Designing a minibinder against the phosphatase SixA

The target is SixA, a phosphohistidine phosphatase from Oceanospirillales, and the sequence used here may cover just one domain of it. The site is made largely of loops, including a glycine-rich stretch, with neighbouring helix and strand residues.

Target sequence: MSTRLLLMRHGEAEAMVGKDEDRALTALGEQQVIASAGVLAAYGVQRILASPYKRAQQTAALVGKTLGTPFTTSELLVPEADPASALQTLPLEDEVLLLVCHMPLVSRMAGWLVEGEGAWGPGFGTADVAVIEAEWVGPGLGVMRAMLGPRGHL

Starting minibinder, 66 residues: MTEKEMKKKMLKEIADAGVKEFLALEAYANKTGDEELLEKTDDGLDLFMNIMAAAQKEVNKMPDNQ

This is the structural model for those sequences.
């Protein structure tokens, strides 16, 4: 089984007025996401899963519109989710999958895939994307190929 | 426990503690509507995680029996 995982942090979001899950992307956040989606076009994204939080939903919708790829929602990608549990439970197939979620979860997932149990990955700016390849999904079994962002390769 | 395992555990504990404090500050900035603080807190968390990732990477280069 071989998987290319693209781990994306949502775009810049507004400060909370009510509930955190309802924070929307700023105008700049939308621009960041559209720019990152342009960079993602070369990666052949086949499926998008997003956190139910509004900022992640909006991010996934913009990426999906740009790439012509629909997205679905996963409760396993909420900010407080456990990275190992999420990555072992998600229906990861032999495909190019984009996951849209949050700091710190996105960094923890990258760390778990590349470095193993309890590890952290690098920091993610808003709309940054880590490109990880793994023959098998498991702790320390992945290789980080690139970090992408609104300004291109990082 | 090996030296490598000890250092990995220590760095994980430091990272977990730091992330907890940044998230608390983020929650404060969100609740009070302080957009500048929110932005600085998010930038700070990003920088902190890069520092921790670099430290972890150096430990991971150690032999497993050291």
């Amino acid at each position: 089984m071989s998987t290319r995982l693209l781990l994306m942090r949502h775009g810049e979001a507004e400060a909370m007025v009510g509930k955190d899950e309802d924070r929307a992307l700023t105008a700049l956040g939308e621009q960041q996401v559209i720019a990152s989606a342009g960079v993602l076009a070369a990666y052949g994204v086949q499926r998008i899963l997003a956190s139910p939080y509004k900022r992640a939903q909006q991010t996934a919708a913009l990426v999906g519109k740009t790439l012509g790829t629909p997205f679905t929602t996963s409760e396993l990608l909420v900010p407080e989710a456990d990275p190992a549990s999420a990555l072992q439970t998600l229906p990861l197939e032999d495909e190019v999958l984009l996951l849209v979620c949050h700091m710190p979860l996105v960094s923890r997932m990258a760390g778990w895939l590349v470095e193993g149990e309890g590890a952290w990955g690098p920091g993610f700016g808003t709309a940054d994307v880590a490109v990880i390849e793994a023959e098998w999904v498991g702790p320390g079994l992945g290789v980080m190929r690139a970090m992408l962002g609104p300004r291109g390769h990082l | 426990m090996t030296e490598k395992e000890m250092k990995k555990k220590m760095l994980k504990e430091i990272a977990d503690a730091g992330v907890k404090e940044f998230l608390a500050l983020e929650a404060y900035a969100n609740k009070t509507g302080d957009e500048e603080l929110l932005e600085k807190t998010d930038d700070g968390l990003d920088l902190f995680m890069n520092i921790m990732a670099a430290a972890q990477k150096e430990v991971n280069k150690m032999p497993d029996n050291q």

Nothing here is tested at the bench: all structures and effects on binding are a model's predictions. Each step makes one mutation in the current lead, the best design so far.

1. Problem: What does D16V do in the binder's first helix? Solution: It is predicted to diminish binding. D16 only grazes target W120, yet with valine the model finds no convincing placement for the binder. The polar side chain may matter more than its light contact suggests.

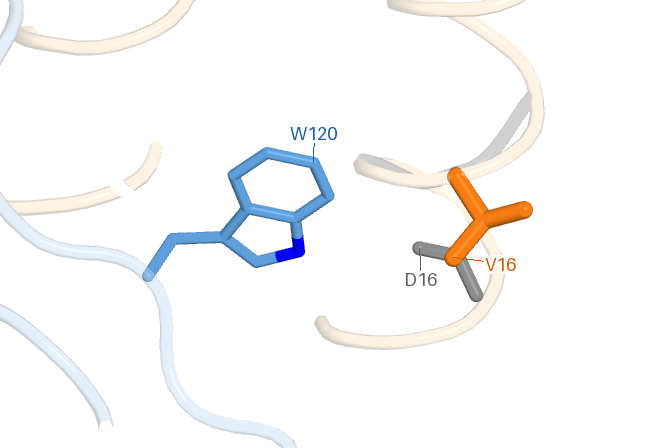
D16V overlaid on the earlier pose near target W120, with the old side chain gray, the new one orange and target residues blue. Here and below, any dashes link polar atoms that lie close in one sampled model; only those that persist from model to model count as bonds in the text.

2. Problem: How does N50Y fare in the second helix? Solution: It comes out behind in the prediction. N50 hydrogen-bonds to the backbone of target G123, while the tyrosine variant has no reliable pose. A large ring probably cannot replace a compact amide so close to the target's main chain.

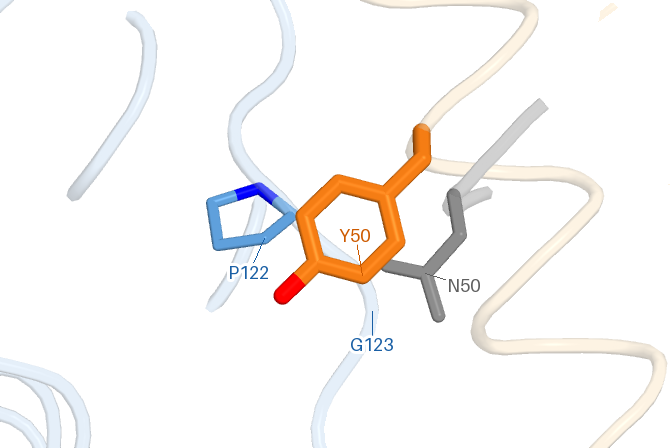
N50Y beside target P122 and G123.

3. Problem: What happens with A15L in the first helix? Solution: Predicted binding diminishes. Binder A15 rests against target W120, and with leucine the placement becomes uncertain. There may be room for little more than a methyl group.

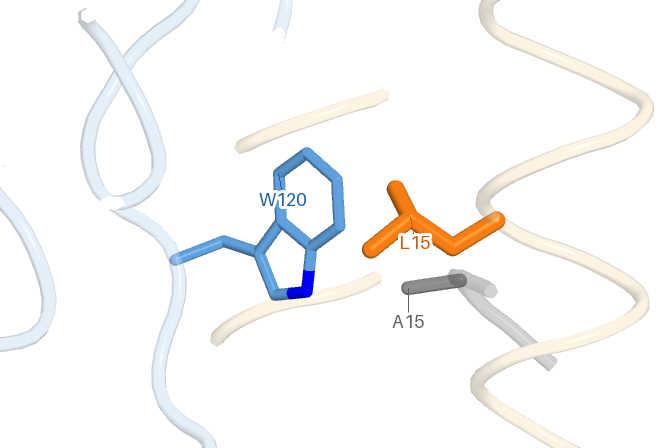
A15L next to target W120.

4. Problem: What about L23Y, further along that helix? Solution: The prediction puts it behind the current lead. L23 lies against target P104, a natural pairing of nonpolar side chains. Tyrosine may be too bulky, though without a trustworthy pose its contacts cannot be read.

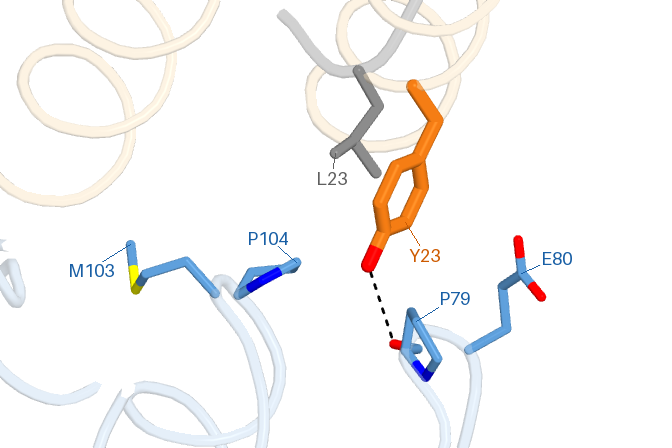
L23Y with target P79, E80, M103 and P104.

5. Problem: How does L23I compare? Solution: Predicted binding is about the same, so the starting design stays. Isoleucine gives up the packing on target P104 and only brushes R9 and M103. The binder shifts: its V19 trades target W120 for M103, its N30 gains packing and a hydrogen bond with target E12, and its Q56 loses a hydrogen bond to the W120 backbone. These changes may cancel out.

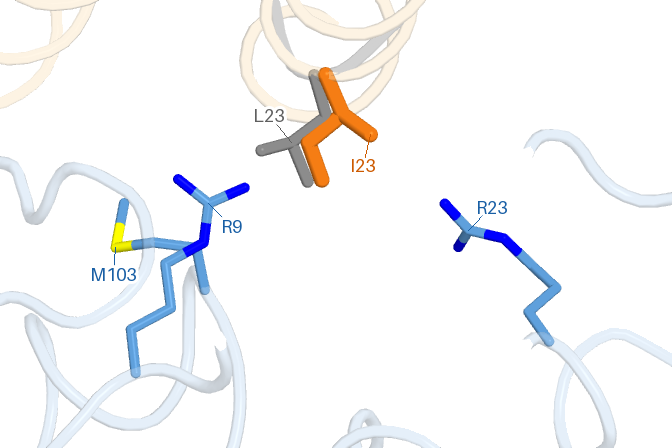
L23I near target R9, R23 and M103, with the old binder overlaid on the new pose.

6. Problem: What follows from L38D in the second helix? Solution: It is predicted to diminish binding. L38 sits against the target's A15, and the aspartate variant cannot be placed with confidence. A short, charged side chain is probably a poor substitute in this nonpolar contact.

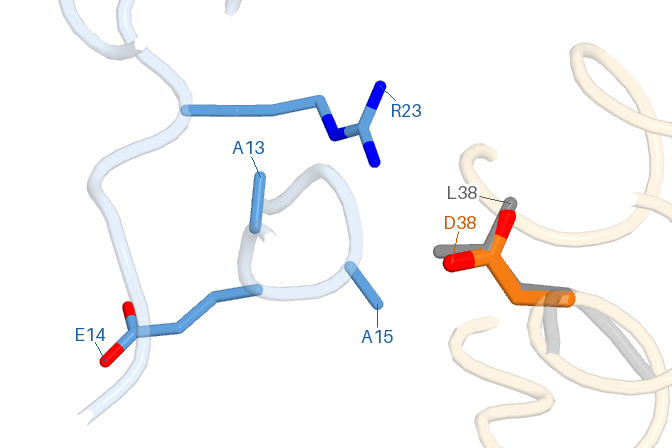
L38D overlaid on the earlier pose, with target A13, E14, A15 and R23.

7. Problem: What does A53F do in the second helix? Solution: It is predicted to boost binding greatly and becomes the current lead. Alanine hardly reaches target W120, G121 and P122, whereas phenylalanine lies against G121 and P122. Glycine leaves its backbone accessible and proline offers a nonpolar ring, so covering them plausibly helps this design.

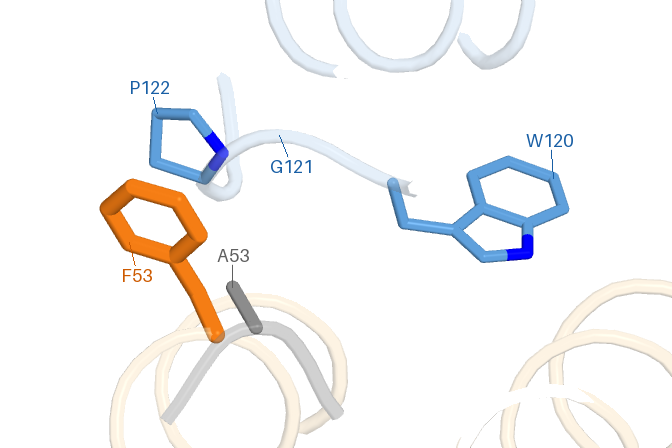
A53F beside target W120, G121 and P122.

8. Problem: With F53 in place, how does L23W fare in the first helix? Solution: It comes out behind in the prediction. Tryptophan meets target P104 just as leucine does, so the contacts do not explain the drop. Together with L23Y, it suggests that large aromatics fit poorly here.

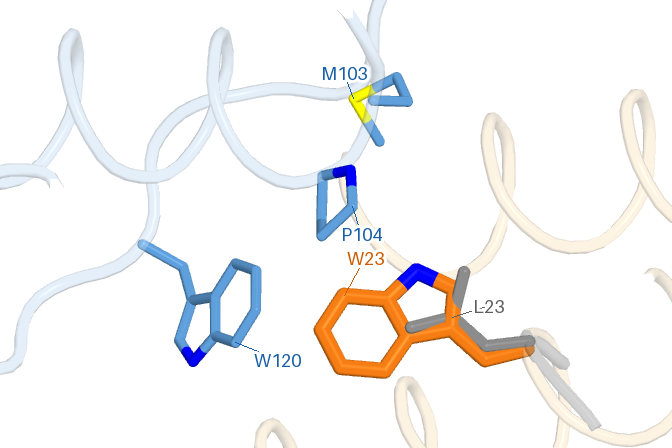
L23W with target M103, P104 and W120.

9. Problem: What is the effect of F53V? Solution: Modelled binding diminishes, and F53 stays. Valine keeps the contact with target G121 but loses P122. As the pose shifts, binder L23 reaches target M103 and binder E26 forms a salt bridge with target R9, but binder N50 loses its hydrogen bond to the G123 backbone. The losses along the loop appear to outweigh the gains.

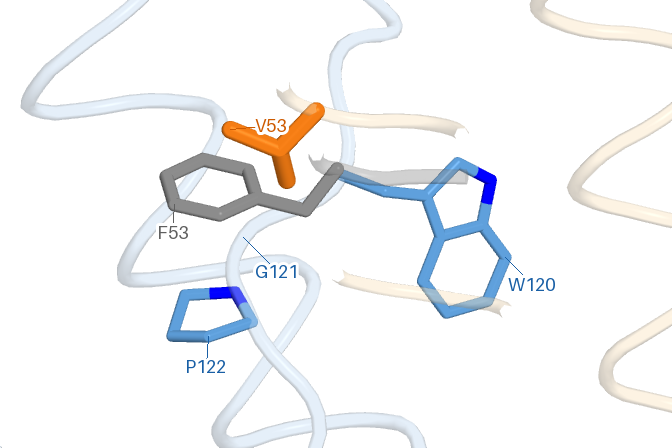
F53V near target W120, G121 and P122.

10. Problem: What does D46Y change in the second helix? Solution: It comes out far ahead in the prediction and joins A53F in the current lead. D46 touches target G123 and hydrogen-bonds to the F124 backbone. Tyrosine drops that bond but stretches along G123, F124 and G125, and the longer reach probably accounts for the gain.

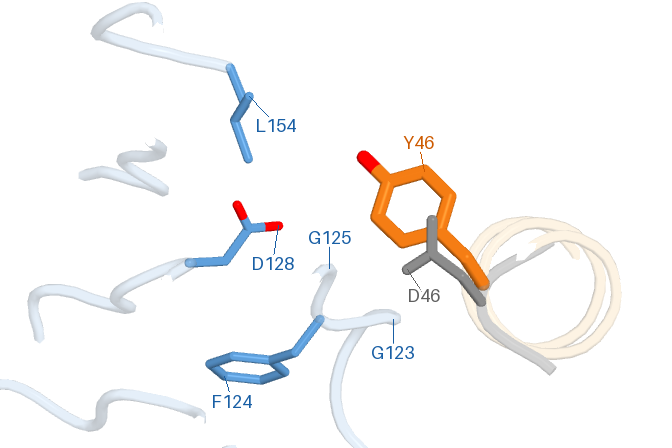
D46Y with target G123, F124, G125, D128 and L154.

11. Problem: What about M49L, one helical turn away? Solution: It is predicted to boost binding and is carried forward with A53F and D46Y. Leucine keeps methionine's contacts with target W120 and G123, while binder F53 now also meets target M144. The less flexible leucine may help seat this part of the helix.

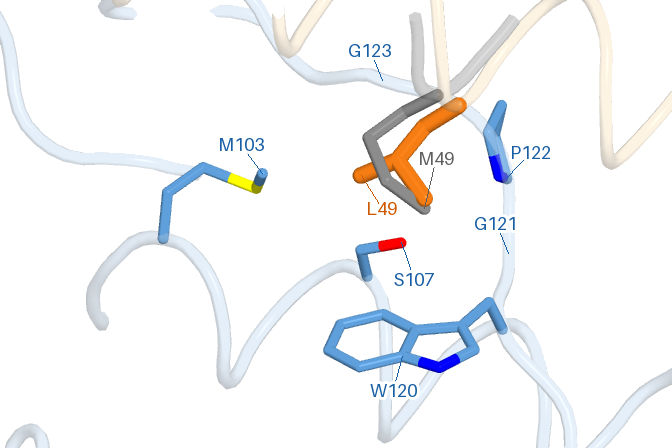
M49L among target M103, S107 and W120 through G123.

12. Problem: How does L23Q affect the current lead? Solution: The prediction is about level, and leucine stays. Glutamine only skims target P104, so close nonpolar packing from this first-helix position seems dispensable.

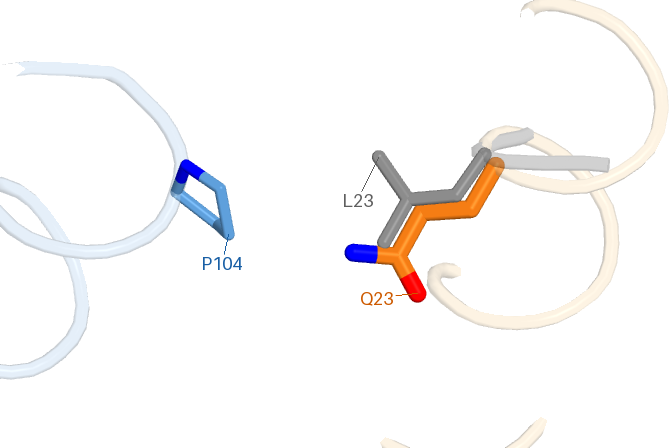
L23Q beside target P104.

13. Problem: What happens with L49A? Solution: This mutation falls behind in the prediction. Alanine loses leucine's packing on target W120 and G123, keeping only faint contact with G121 through G123, and binder F53 leaves target M144. Binder V19 gains contact with target P104, and binder N30 packs and hydrogen-bonds with target R23, but these apparently cannot offset the space left unfilled.

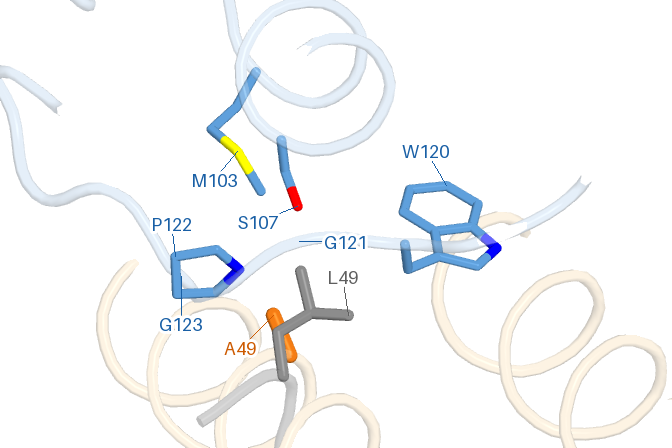
L49A with target M103, S107 and W120 through G123.

14. Problem: What does E35Q do in the second helix? Solution: Predicted binding is essentially unchanged, and the mutation is not kept. Both side chains merely graze the target's A15, so the charge probably matters little at this edge of the interface.

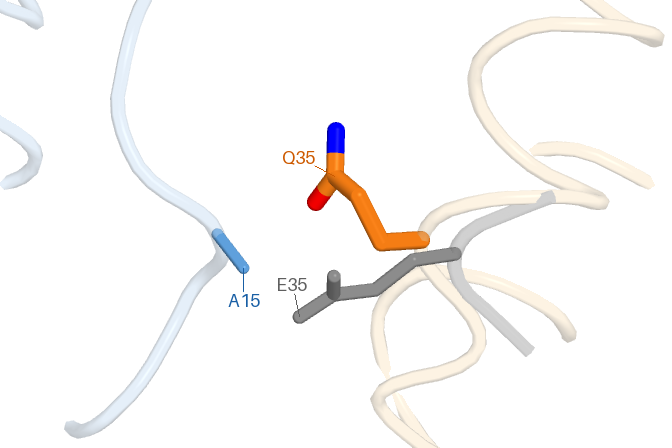
E35Q near target A15.

15. Problem: How does Y46E compare? Solution: It roughly ties in the prediction, and Y46 stays. Glutamate lies against target G123 and F124 and hydrogen-bonds to the G125 backbone, though it brings a negative charge near target D128. Since glutamate matches tyrosine where the shorter aspartate trailed it, length seems more important than aromaticity.

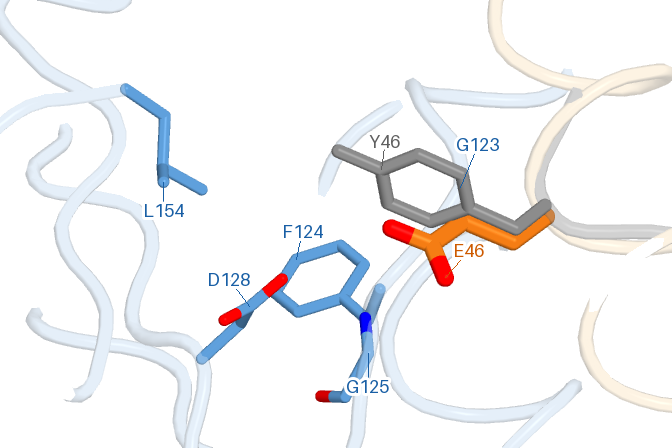
Y46E with target G123, F124, G125, D128 and L154.

16. Problem: What is the effect of F53S? Solution: Modelled binding holds about steady, and the current lead is retained. Serine keeps target P122 but loses G121 and M144. The contacts do not explain the tie, given the earlier results with alanine and valine. Y46 and L49, both added since, may make the design less dependent on position 53.

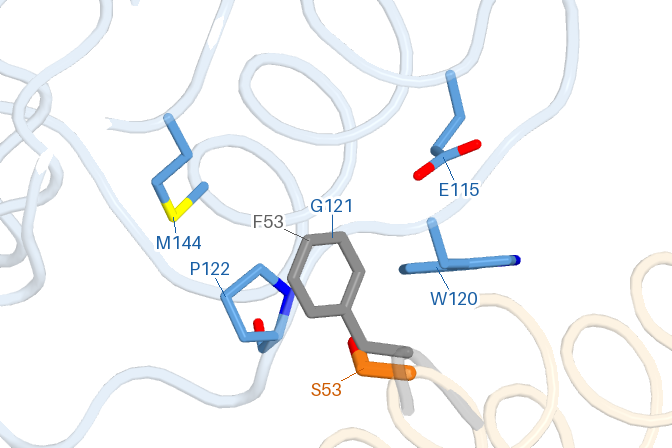
F53S among target E115, W120, G121, P122 and M144.

17. Problem: What about L45T in the second helix? Solution: The prediction hardly moves, so L45 remains. Leucine rests on target M103, which the smaller, more polar threonine scarcely reaches. That nonpolar contact appears to contribute little.

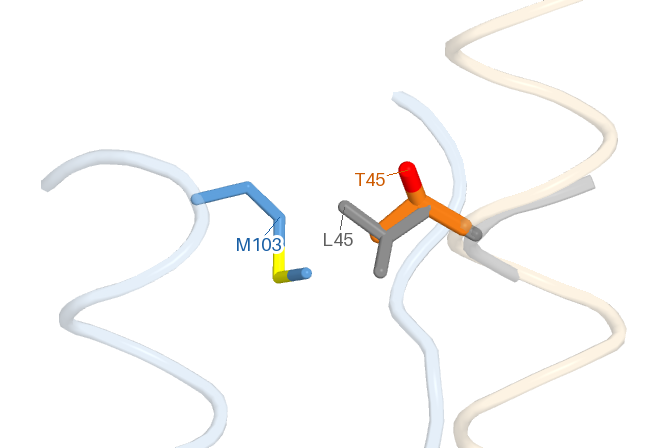
L45T next to target M103.

18. Problem: How does A15V fare in the first helix? Solution: It is predicted to diminish binding. Valine still sits against target W120, so no lost contact explains the result. With leucine also unfavorable, the likely reading is that this close approach suits a very small side chain.

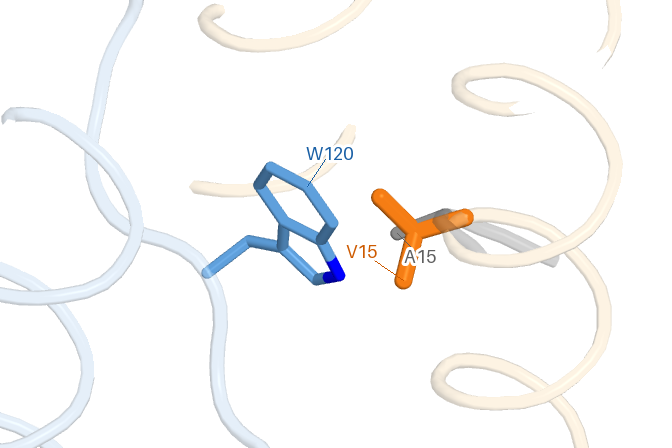
A15V beside target W120.

19. Problem: What does F53Y do? Solution: It comes out about even in the prediction and is not adopted. Tyrosine preserves the packing on target G121 and P122 but not on M144. As with serine, the M144 contact looks optional.

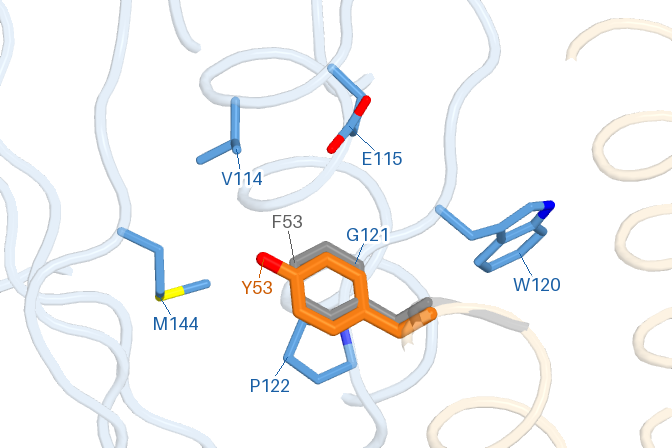
F53Y with target V114, E115, W120, G121, P122 and M144.

The best design overall carries D46Y, M49L and A53F, all along one face of the second helix. It comes out far ahead of the start in the prediction, with a confidently modelled interface.

Final sequence: MTEKEMKKKMLKEIADAGVKEFLALEAYANKTGDEELLEKTDDGLYLFLNIMFAAQKEVNKMPDNQ

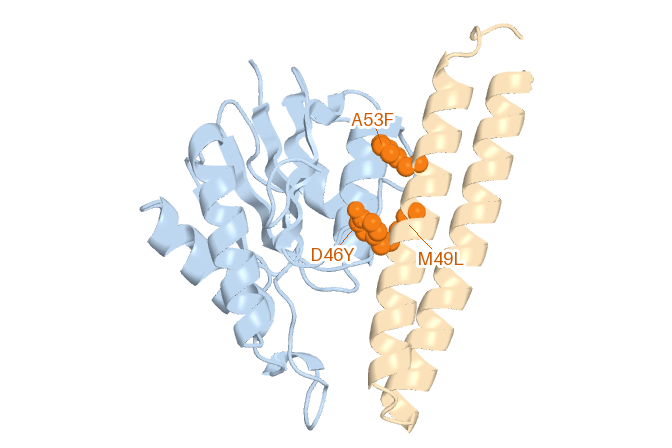
The final complex, with the target pale blue, the binder pale orange and side chains that differ from the start as orange spheres.

So what does SixA want from a binder? The predictions favor a helix that covers the target's loop from W120 to G125. Binder position 46 needs reach, supplied by tyrosine or glutamate, and position 49 prefers leucine to methionine or alanine. Phenylalanine at 53 brings a large predicted gain over alanine, although tyrosine and serine do about as well once Y46 and L49 are present.

Polar contacts surround this packing in the final model. Binder N50 and Q56 hydrogen-bond to the target backbone at G123 and W120, respectively. Binder D16 hydrogen-bonds to target W120 and binder N60 to target E115, while binder D42 forms a salt bridge with target R9. Of these, only D16 and N50 are probed by mutation, and the predictions favor keeping both.

On the first helix, binder A15 and V19 lie against target W120, and position 15 is best left small. Positions 23, 35 and 45 accept neutral polar replacements. The predictions argue against large aromatics at 23, tyrosine at 50, aspartate at 38, and valine at 15, at 16 or, in the design where it is tried, at 53.